Side-chain replacements in a minibinder against a DUF6894 domain-containing protein

The target is a DUF6894 domain-containing protein from Pseudomonadota.

Target sequence: MARYYFDVHDGGPRFDDTGTELAELENVREQAKRLLPDIAREEIPREGDQRTFTVLVKDEGGKPVYSATLTFAGLWLHGQAEPVHLS

Starting binder sequence: SNVVKEDLVVEDVPVGGIKDPDEARYVVNVTEQLRQAVANANLIRRQGVTKDAKRVLRTHLWLVREFKENTEVPDFIALLERVERYIEALIAQN

Here is the predicted structure of the unmutated complex.
Amino acid sequence: MARYYFDVHDGGPRFDDTGTELAELENVREQAKRLLPDIAREEIPREGDQRTFTVLVKDEGGKPVYSATLTFAGLWLHGQAEPVHLS
Amino acid sequence: SNVVKEDLVVEDVPVGGIKDPDEARYVVNVTEQLRQAVANANLIRRQGVTKDAKRVLRTHLWLVREFKENTEVPDFIALLERVERYIEALIAQN
Repeated sequence: MARYYFDVHDGGPRFDDTGTELAELENVREQAKRLLPDIAREEIPREGDQRTFTVLVKDEGGKPVYSATLTFAGLWLHGQAEPVHLS
Repeated sequence: SNVVKEDLVVEDVPVGGIKDPDEARYVVNVTEQLRQAVANANLIRRQGVTKDAKRVLRTHLWLVREFKENTEVPDFIALLERVERYIEALIAQN
């Protein structure tokens, strides 16, 4: 068992001051793969078409052990933000 | 007028002189992640650095700074500082 800290950034930092006891290093990846989509599901509907969510996982010594990033990039394919004048 | 006019190219850091295999893996893996972040930053530079884009850039900047604080490899620190300066300059644009 070791304690890992899951810091998140999506324009501003969210530091994990508690940490999570995990038995294996693979559990770190599993938790990151749950954490990022949960944050994105809550945040993407709120604003903007460009959102990047990053988790950096550190061990108790502050050493980075895992990093994952999830990006949302929306685009109107027909210029919805500006009128398009078709002939 | 402090507009960044050029894309940043991320070049490989030589790893042959790194004795610790875990450190060499860190340099290689983080460099690949830097390529993704820089590719996104280059696209933002070319399309326009909006307020929304600055949010994305701040996330990349934070991660670059974290990686820089966790290496003592001089050539890798130099790469991370180049990326850091580039992203800072993009964020500073109006």

Every structure and binding outcome here comes from computation rather than experiment.

1. Adding Q to I at position 33 and N to E at position 70 should make little difference to binding. I33 gives up a hydrogen bond to target S67, while E70 rests on target P64 as the asparagine does. The starting design remains the reference, the best design so far.

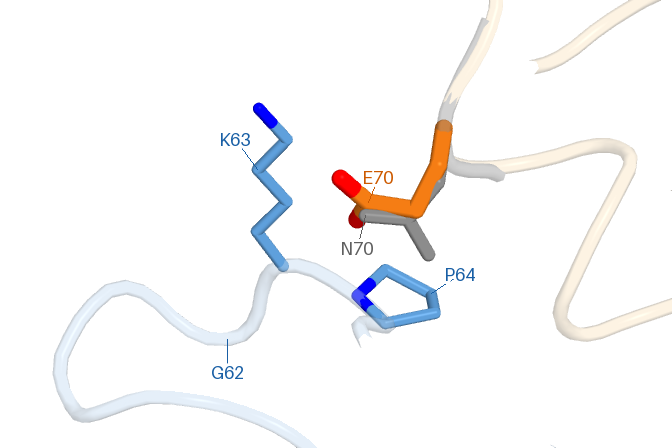
N to E at position 70 beside target G62, K63 and P64, with the old side chain gray, the new one orange and target residues blue. Dashes in these pictures mark polar contacts in a single prediction; the discussion ignores those that don't recur across predictions.

2. Introducing A to P at position 37, N to Q at position 40 and V to S at position 56 greatly increases predicted affinity. Binder V56 lies against target Q50 and T52, whereas S56 hydrogen-bonds to T52. The longer Q40 also bonds to that threonine, and P37 makes no lasting contact. Polar pairing with target T52 plausibly explains the gain, although no replacement is tested alone. This variant becomes the reference.

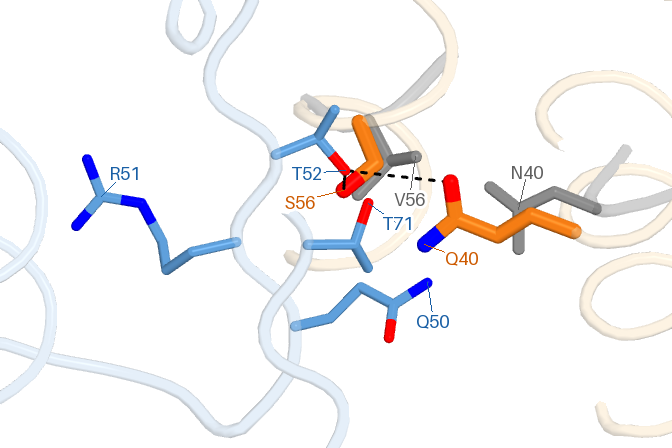
V to S at position 56 and N to Q at position 40, with target Q50, R51, T52 and T71.

3. The variant with A to K at position 39, T to S at position 59, L to M at position 63 and N to L at position 70 is predicted to bind far less tightly than the reference. M63 loses the leucine's packing against target T54 and L56, and S59 still bonds to target H9 but lacks threonine's methyl group. K39 stays off the target and L70 stays on target P64, so poorer central packing is a likely cause.

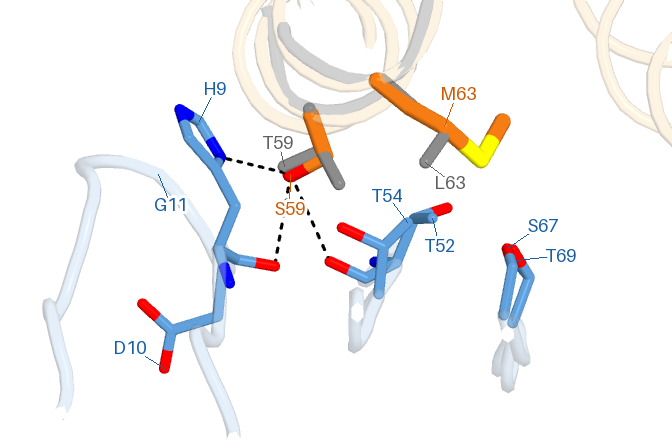
T to S at position 59 and L to M at position 63, with target H9, T52, T54 and S67.

4. Swap in R to Y at position 55, W to K at position 62, L to Y at position 63 and F to N at position 67, and modelled binding ends up much weaker. The variant cannot be placed reliably. In the reference, R55 forms a salt bridge with target E47, and the other three residues cover target D7, H9, T54, L56 and S67. Disturbing both regions probably leaves too little support.

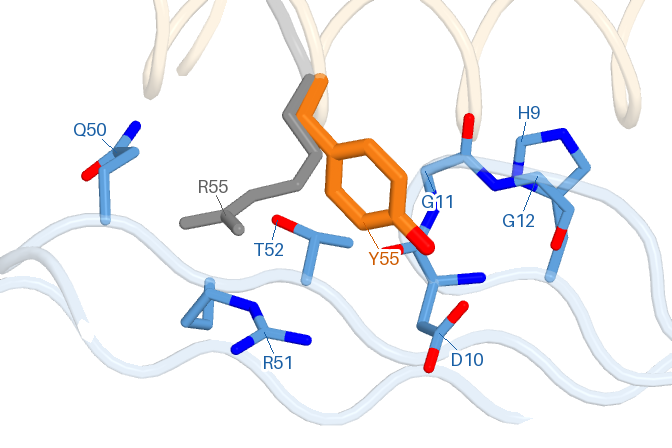
R to Y at position 55, overlaid on the reference pose near target G11, Q50 and R51.

5. Adding Q to V at position 33, D to S at position 52, T to S at position 59 and N to Y at position 70 should make binding much weaker. V33 cannot hydrogen-bond to target S67, and S59 bonds to target T54 in place of H9 and the G11 backbone. New contacts from S52 to the target Q50 backbone and from Y70 to target K63 apparently do not compensate.

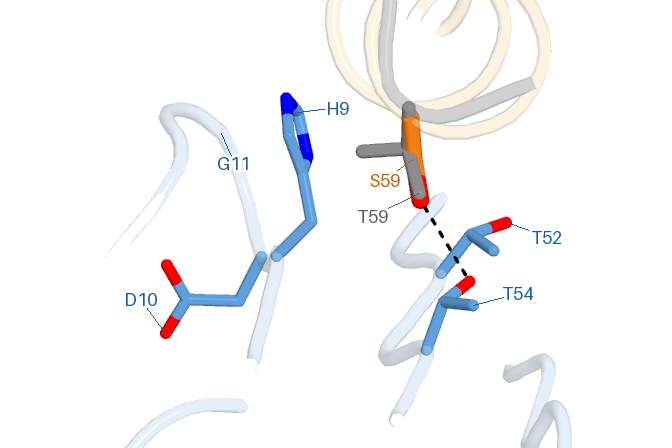
T to S at position 59, with target H9, G11, T52 and T54.

6. Introducing Y to Q at position 26, S to T at position 56, E to A at position 66 and F to Q at position 67 sharply decreases computed affinity. T56 touches target T52 without the serine's hydrogen bond, A66 removes the salt bridge to target K58, and Q67 loses the ring's contact with target S67. Any of these losses could contribute.

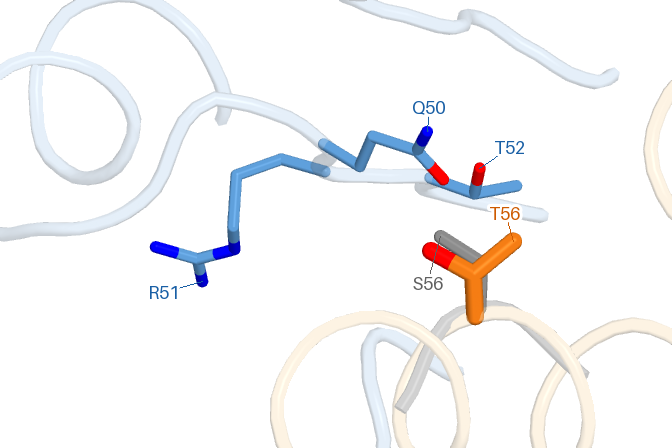
S to T at position 56, with target Q50, R51 and T52.

7. The variant with S to V at position 56, R to K at position 58, L to F at position 63 and F to Y at position 67 is expected to bind far less tightly than the reference. Restoring valine removes the hydrogen bond to target T52, and F63 keeps target T54 but loses L56. These losses seem to outweigh a new bond from Y67 to target S67.

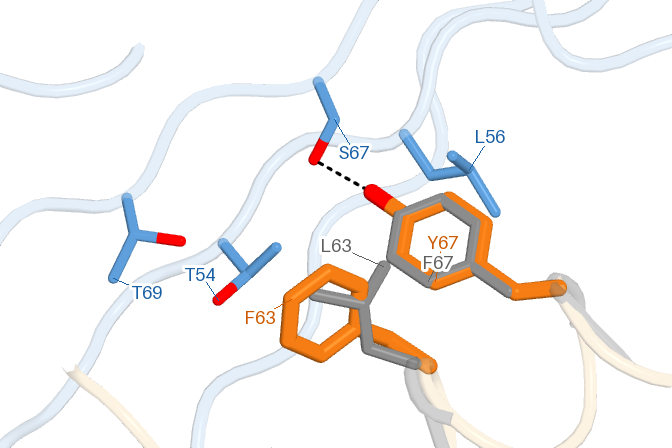
L to F at position 63 and F to Y at position 67, with target T54, L56, S67 and T69.

8. Swap in Q to S at position 33, R to Y at position 55, S to H at position 56 and N to V at position 70, and predicted binding ends up far weaker. No dependable pose emerges, so the new contacts are unknown. The replaced residues supply polar links to target S67, E47 and T52, which may help hold the binder in register.

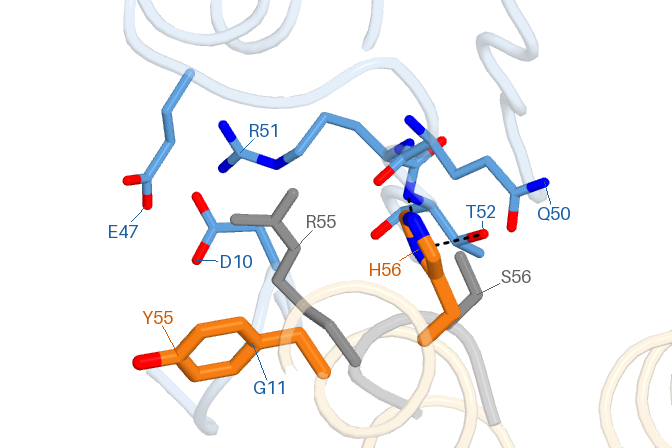
R to Y at position 55 and S to H at position 56, with target E47, Q50, R51 and T52.

9. Adding Q to R at position 33, L to F at position 63 and F to P at position 67 should weaken binding greatly. The binder's placement becomes uncertain. The original residues meet target T54, L56 and S67; larger side chains may fit poorly there, and proline may distort the binder's second helix.

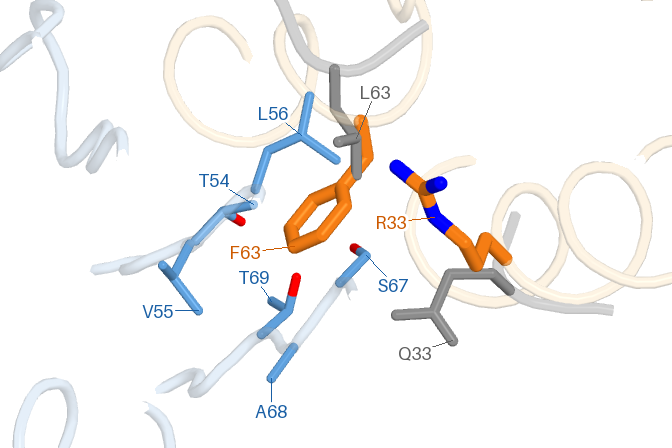
L to F at position 63 and Q to R at position 33, overlaid on the reference pose near target T54, L56 and S67.

10. Introducing N to Q at position 29 and Q to A at position 33 decreases predicted affinity. Binder position 29 has no stable contact either way, whereas A33 loses the hydrogen bonds to the side chain and backbone of target S67, making it the likelier cause. The bond from binder Q40 to target T52 also disappears.

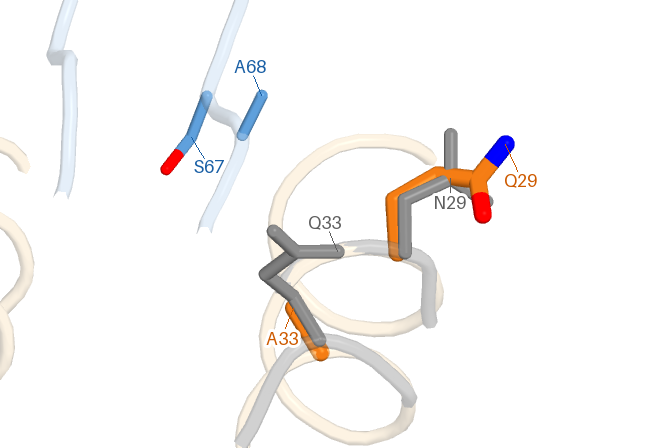
Q to A at position 33 and N to Q at position 29, with target S67 and A68.

11. The variant with Q to H at position 36, K to R at position 68 and N to Q at position 94 is predicted to bind about as tightly as the reference. H36 only grazes target T71, and the other two residues stay out of the interface. The reference is unchanged.

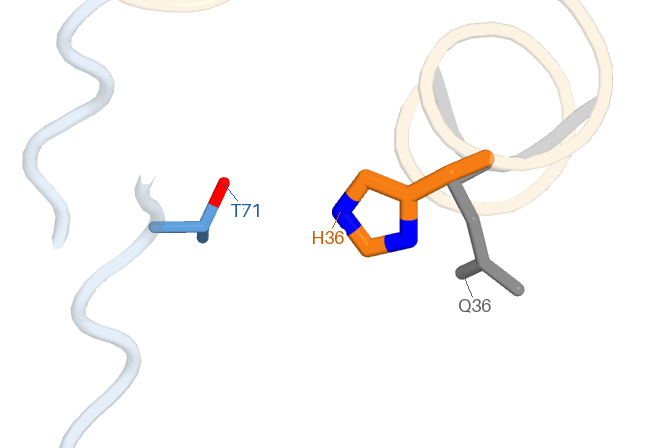
Q to H at position 36, with target T71.

12. Swap in Q to L at position 33 and D to S at position 52, and modelled binding ends up weaker. L33 is similar in size to glutamine but cannot hydrogen-bond to target S67, suggesting that polarity matters here. Binder S52 gains a bond to the target Q50 backbone as binder R55 loses its own.

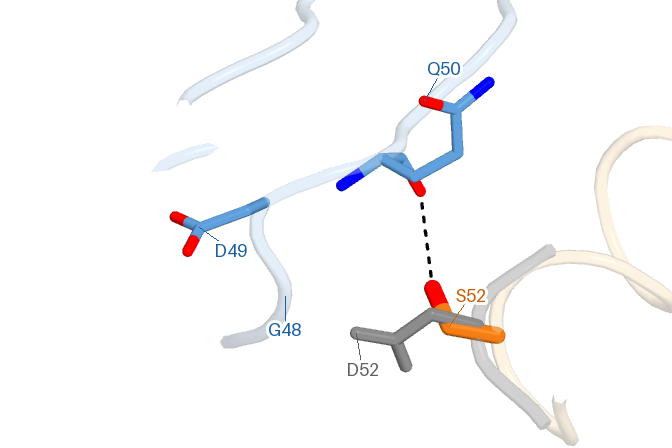
D to S at position 52, with target G48, D49 and Q50.

13. Adding Y to L at position 26, I to W at position 44, D to A at position 52 and R to E at position 55 should make binding far weaker. The complex has no trustworthy pose. Of the replaced residues only R55 engages the target closely, and reversing its charge could turn the salt bridge with target E47 into repulsion.

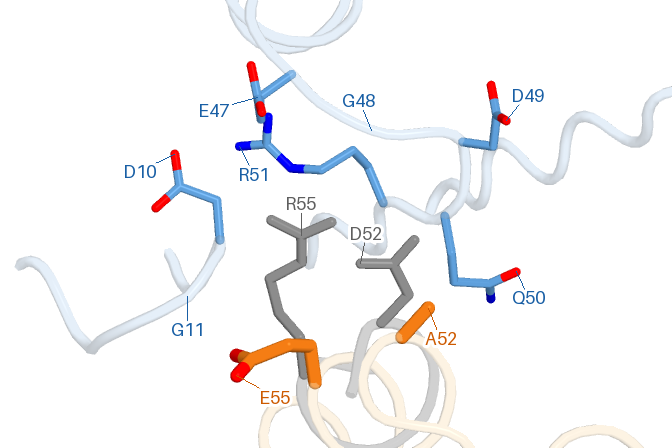
R to E at position 55 and D to A at position 52, with target D10, E47, D49 and R51.

14. Introducing Q to H at position 36, F to L at position 76, Y to F at position 86 and N to Q at position 94 increases computed affinity. H36 now hydrogen-bonds to target T71, binder D22 pairs with target K63, and binder T59 and W62 take over target T54 from L63. Since H36 and Q94 also appear in trial 11 without a gain, the third-helix residues L76 and F86 may help indirectly, though neither contacts the target. All four replacements enter the reference.

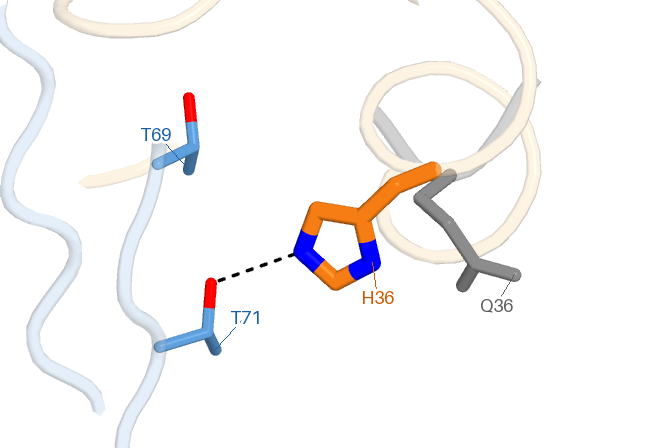
Q to H at position 36, with target T69 and T71.

15. The variant with V to E at position 28, Q to F at position 33 and T to S at position 59 is expected to bind much less tightly than the reference. F33 forfeits the hydrogen bonds to target S67, and E28 makes no stable contact. S59 gains backbone bonds but loses its packing against target T54, and the added bonds appear insufficient to offset the losses.

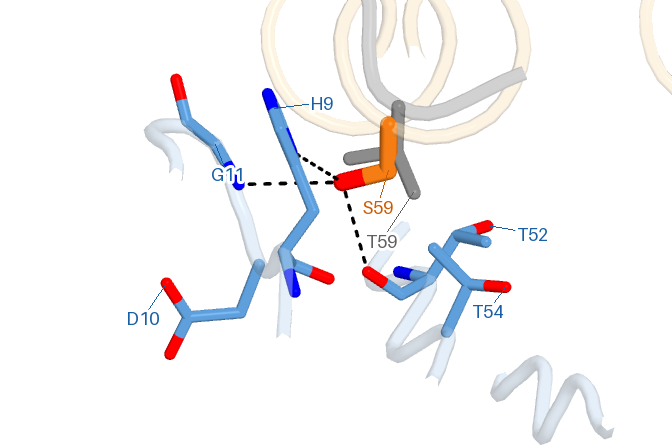
T to S at position 59, with target H9, G11, T52 and T54.

16. Swap in K to R at position 68 and L to H at position 80, and predicted binding ends up stronger. Neither position contacts the target, so direct interactions do not explain the gain. Elsewhere, binder H36 and Q40 settle against target T69 and T71, respectively, binder D52 bonds to the target D49 backbone, and binder D22 loses its salt bridge. This variant becomes the reference.

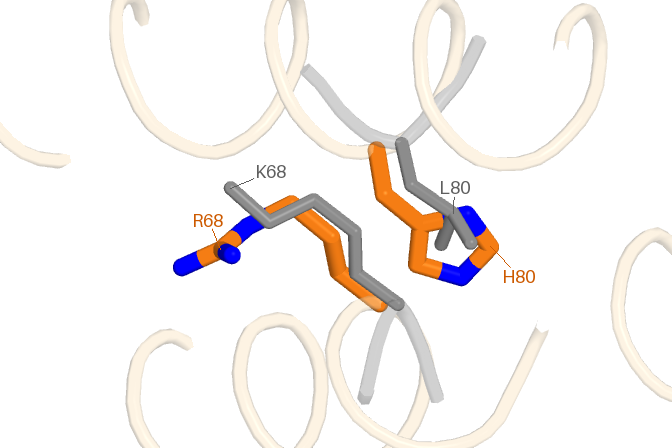
K to R at position 68 and L to H at position 80, with no target residue near enough to show.

17. Adding A to S at position 53 and F to L at position 67 should make binding weaker. S53, like alanine, only brushes target Q50. L67 leaves target L56 and S67 for P64, and binder Q33 loses its bond to the target S67 backbone, suggesting that the phenyl ring fills this site better.

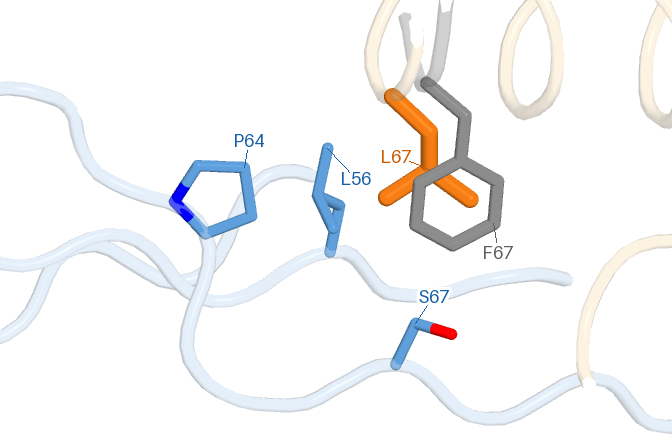
F to L at position 67, with target L56, P64 and S67.

18. Introducing Q to A at position 33, L to M at position 63, E to I at position 66 and F to Y at position 67 greatly decreases predicted affinity. A33 loses target S67, M63 slips off target L56, and I66 keeps its packing but cannot pair with target K58. A hydrogen bond from Y67 to target S67 again seems inadequate compensation.

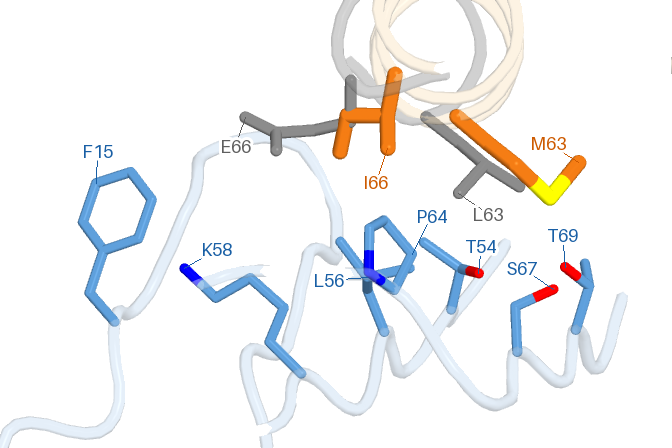
L to M at position 63 and E to I at position 66, with target T54, L56, K58 and S67.

The best design overall comes from trial 16. It carries the replacements of trials 2, 14 and 16 and is predicted to bind far more tightly than the starting design, through a confidently modelled interface.

Final binder sequence: SNVVKEDLVVEDVPVGGIKDPDEARYVVNVTEQLRHPVAQANLIRRQGVTKDAKRSLRTHLWLVREFRENTEVPDLIALHERVERFIEALIAQQ

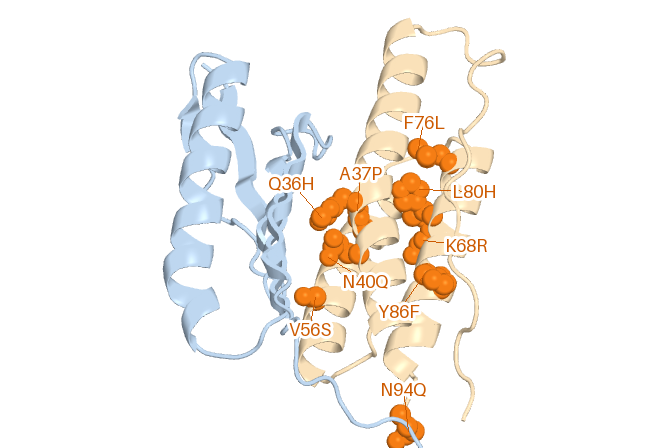
The final complex, with the target pale blue, the binder pale orange and side chains that differ from the start as orange spheres.

The predictions favor a binder whose second helix lays T59, W62, L63 and F67 across the target strands around H9, T54, L56 and S67. The preferred side chains are threonine over serine at 59, a large aromatic at 62, leucine over methionine or an aromatic at 63, and phenylalanine at 67. On either side, a positive residue at binder position 55 pairs with target E47, and a negative one at 66 with target K58.

The target's serine and threonine hydroxyls appear to favor polar partners: a small serine at binder position 56 for T52, histidine at 36 for T71, and glutamine at 33 for S67, with glutamine at 40 resting on T71. Replacing binder Q33 is tolerated only in the starting design, where it does not yet bond to the target S67 backbone.

The predictions disfavor variants that remove these hydrogen bonds or salt bridges, disturb the packing over target L56, or put proline at binder position 67, while replacements away from the interface can help. Because every trial combines replacements, these preferences for individual positions remain inferences.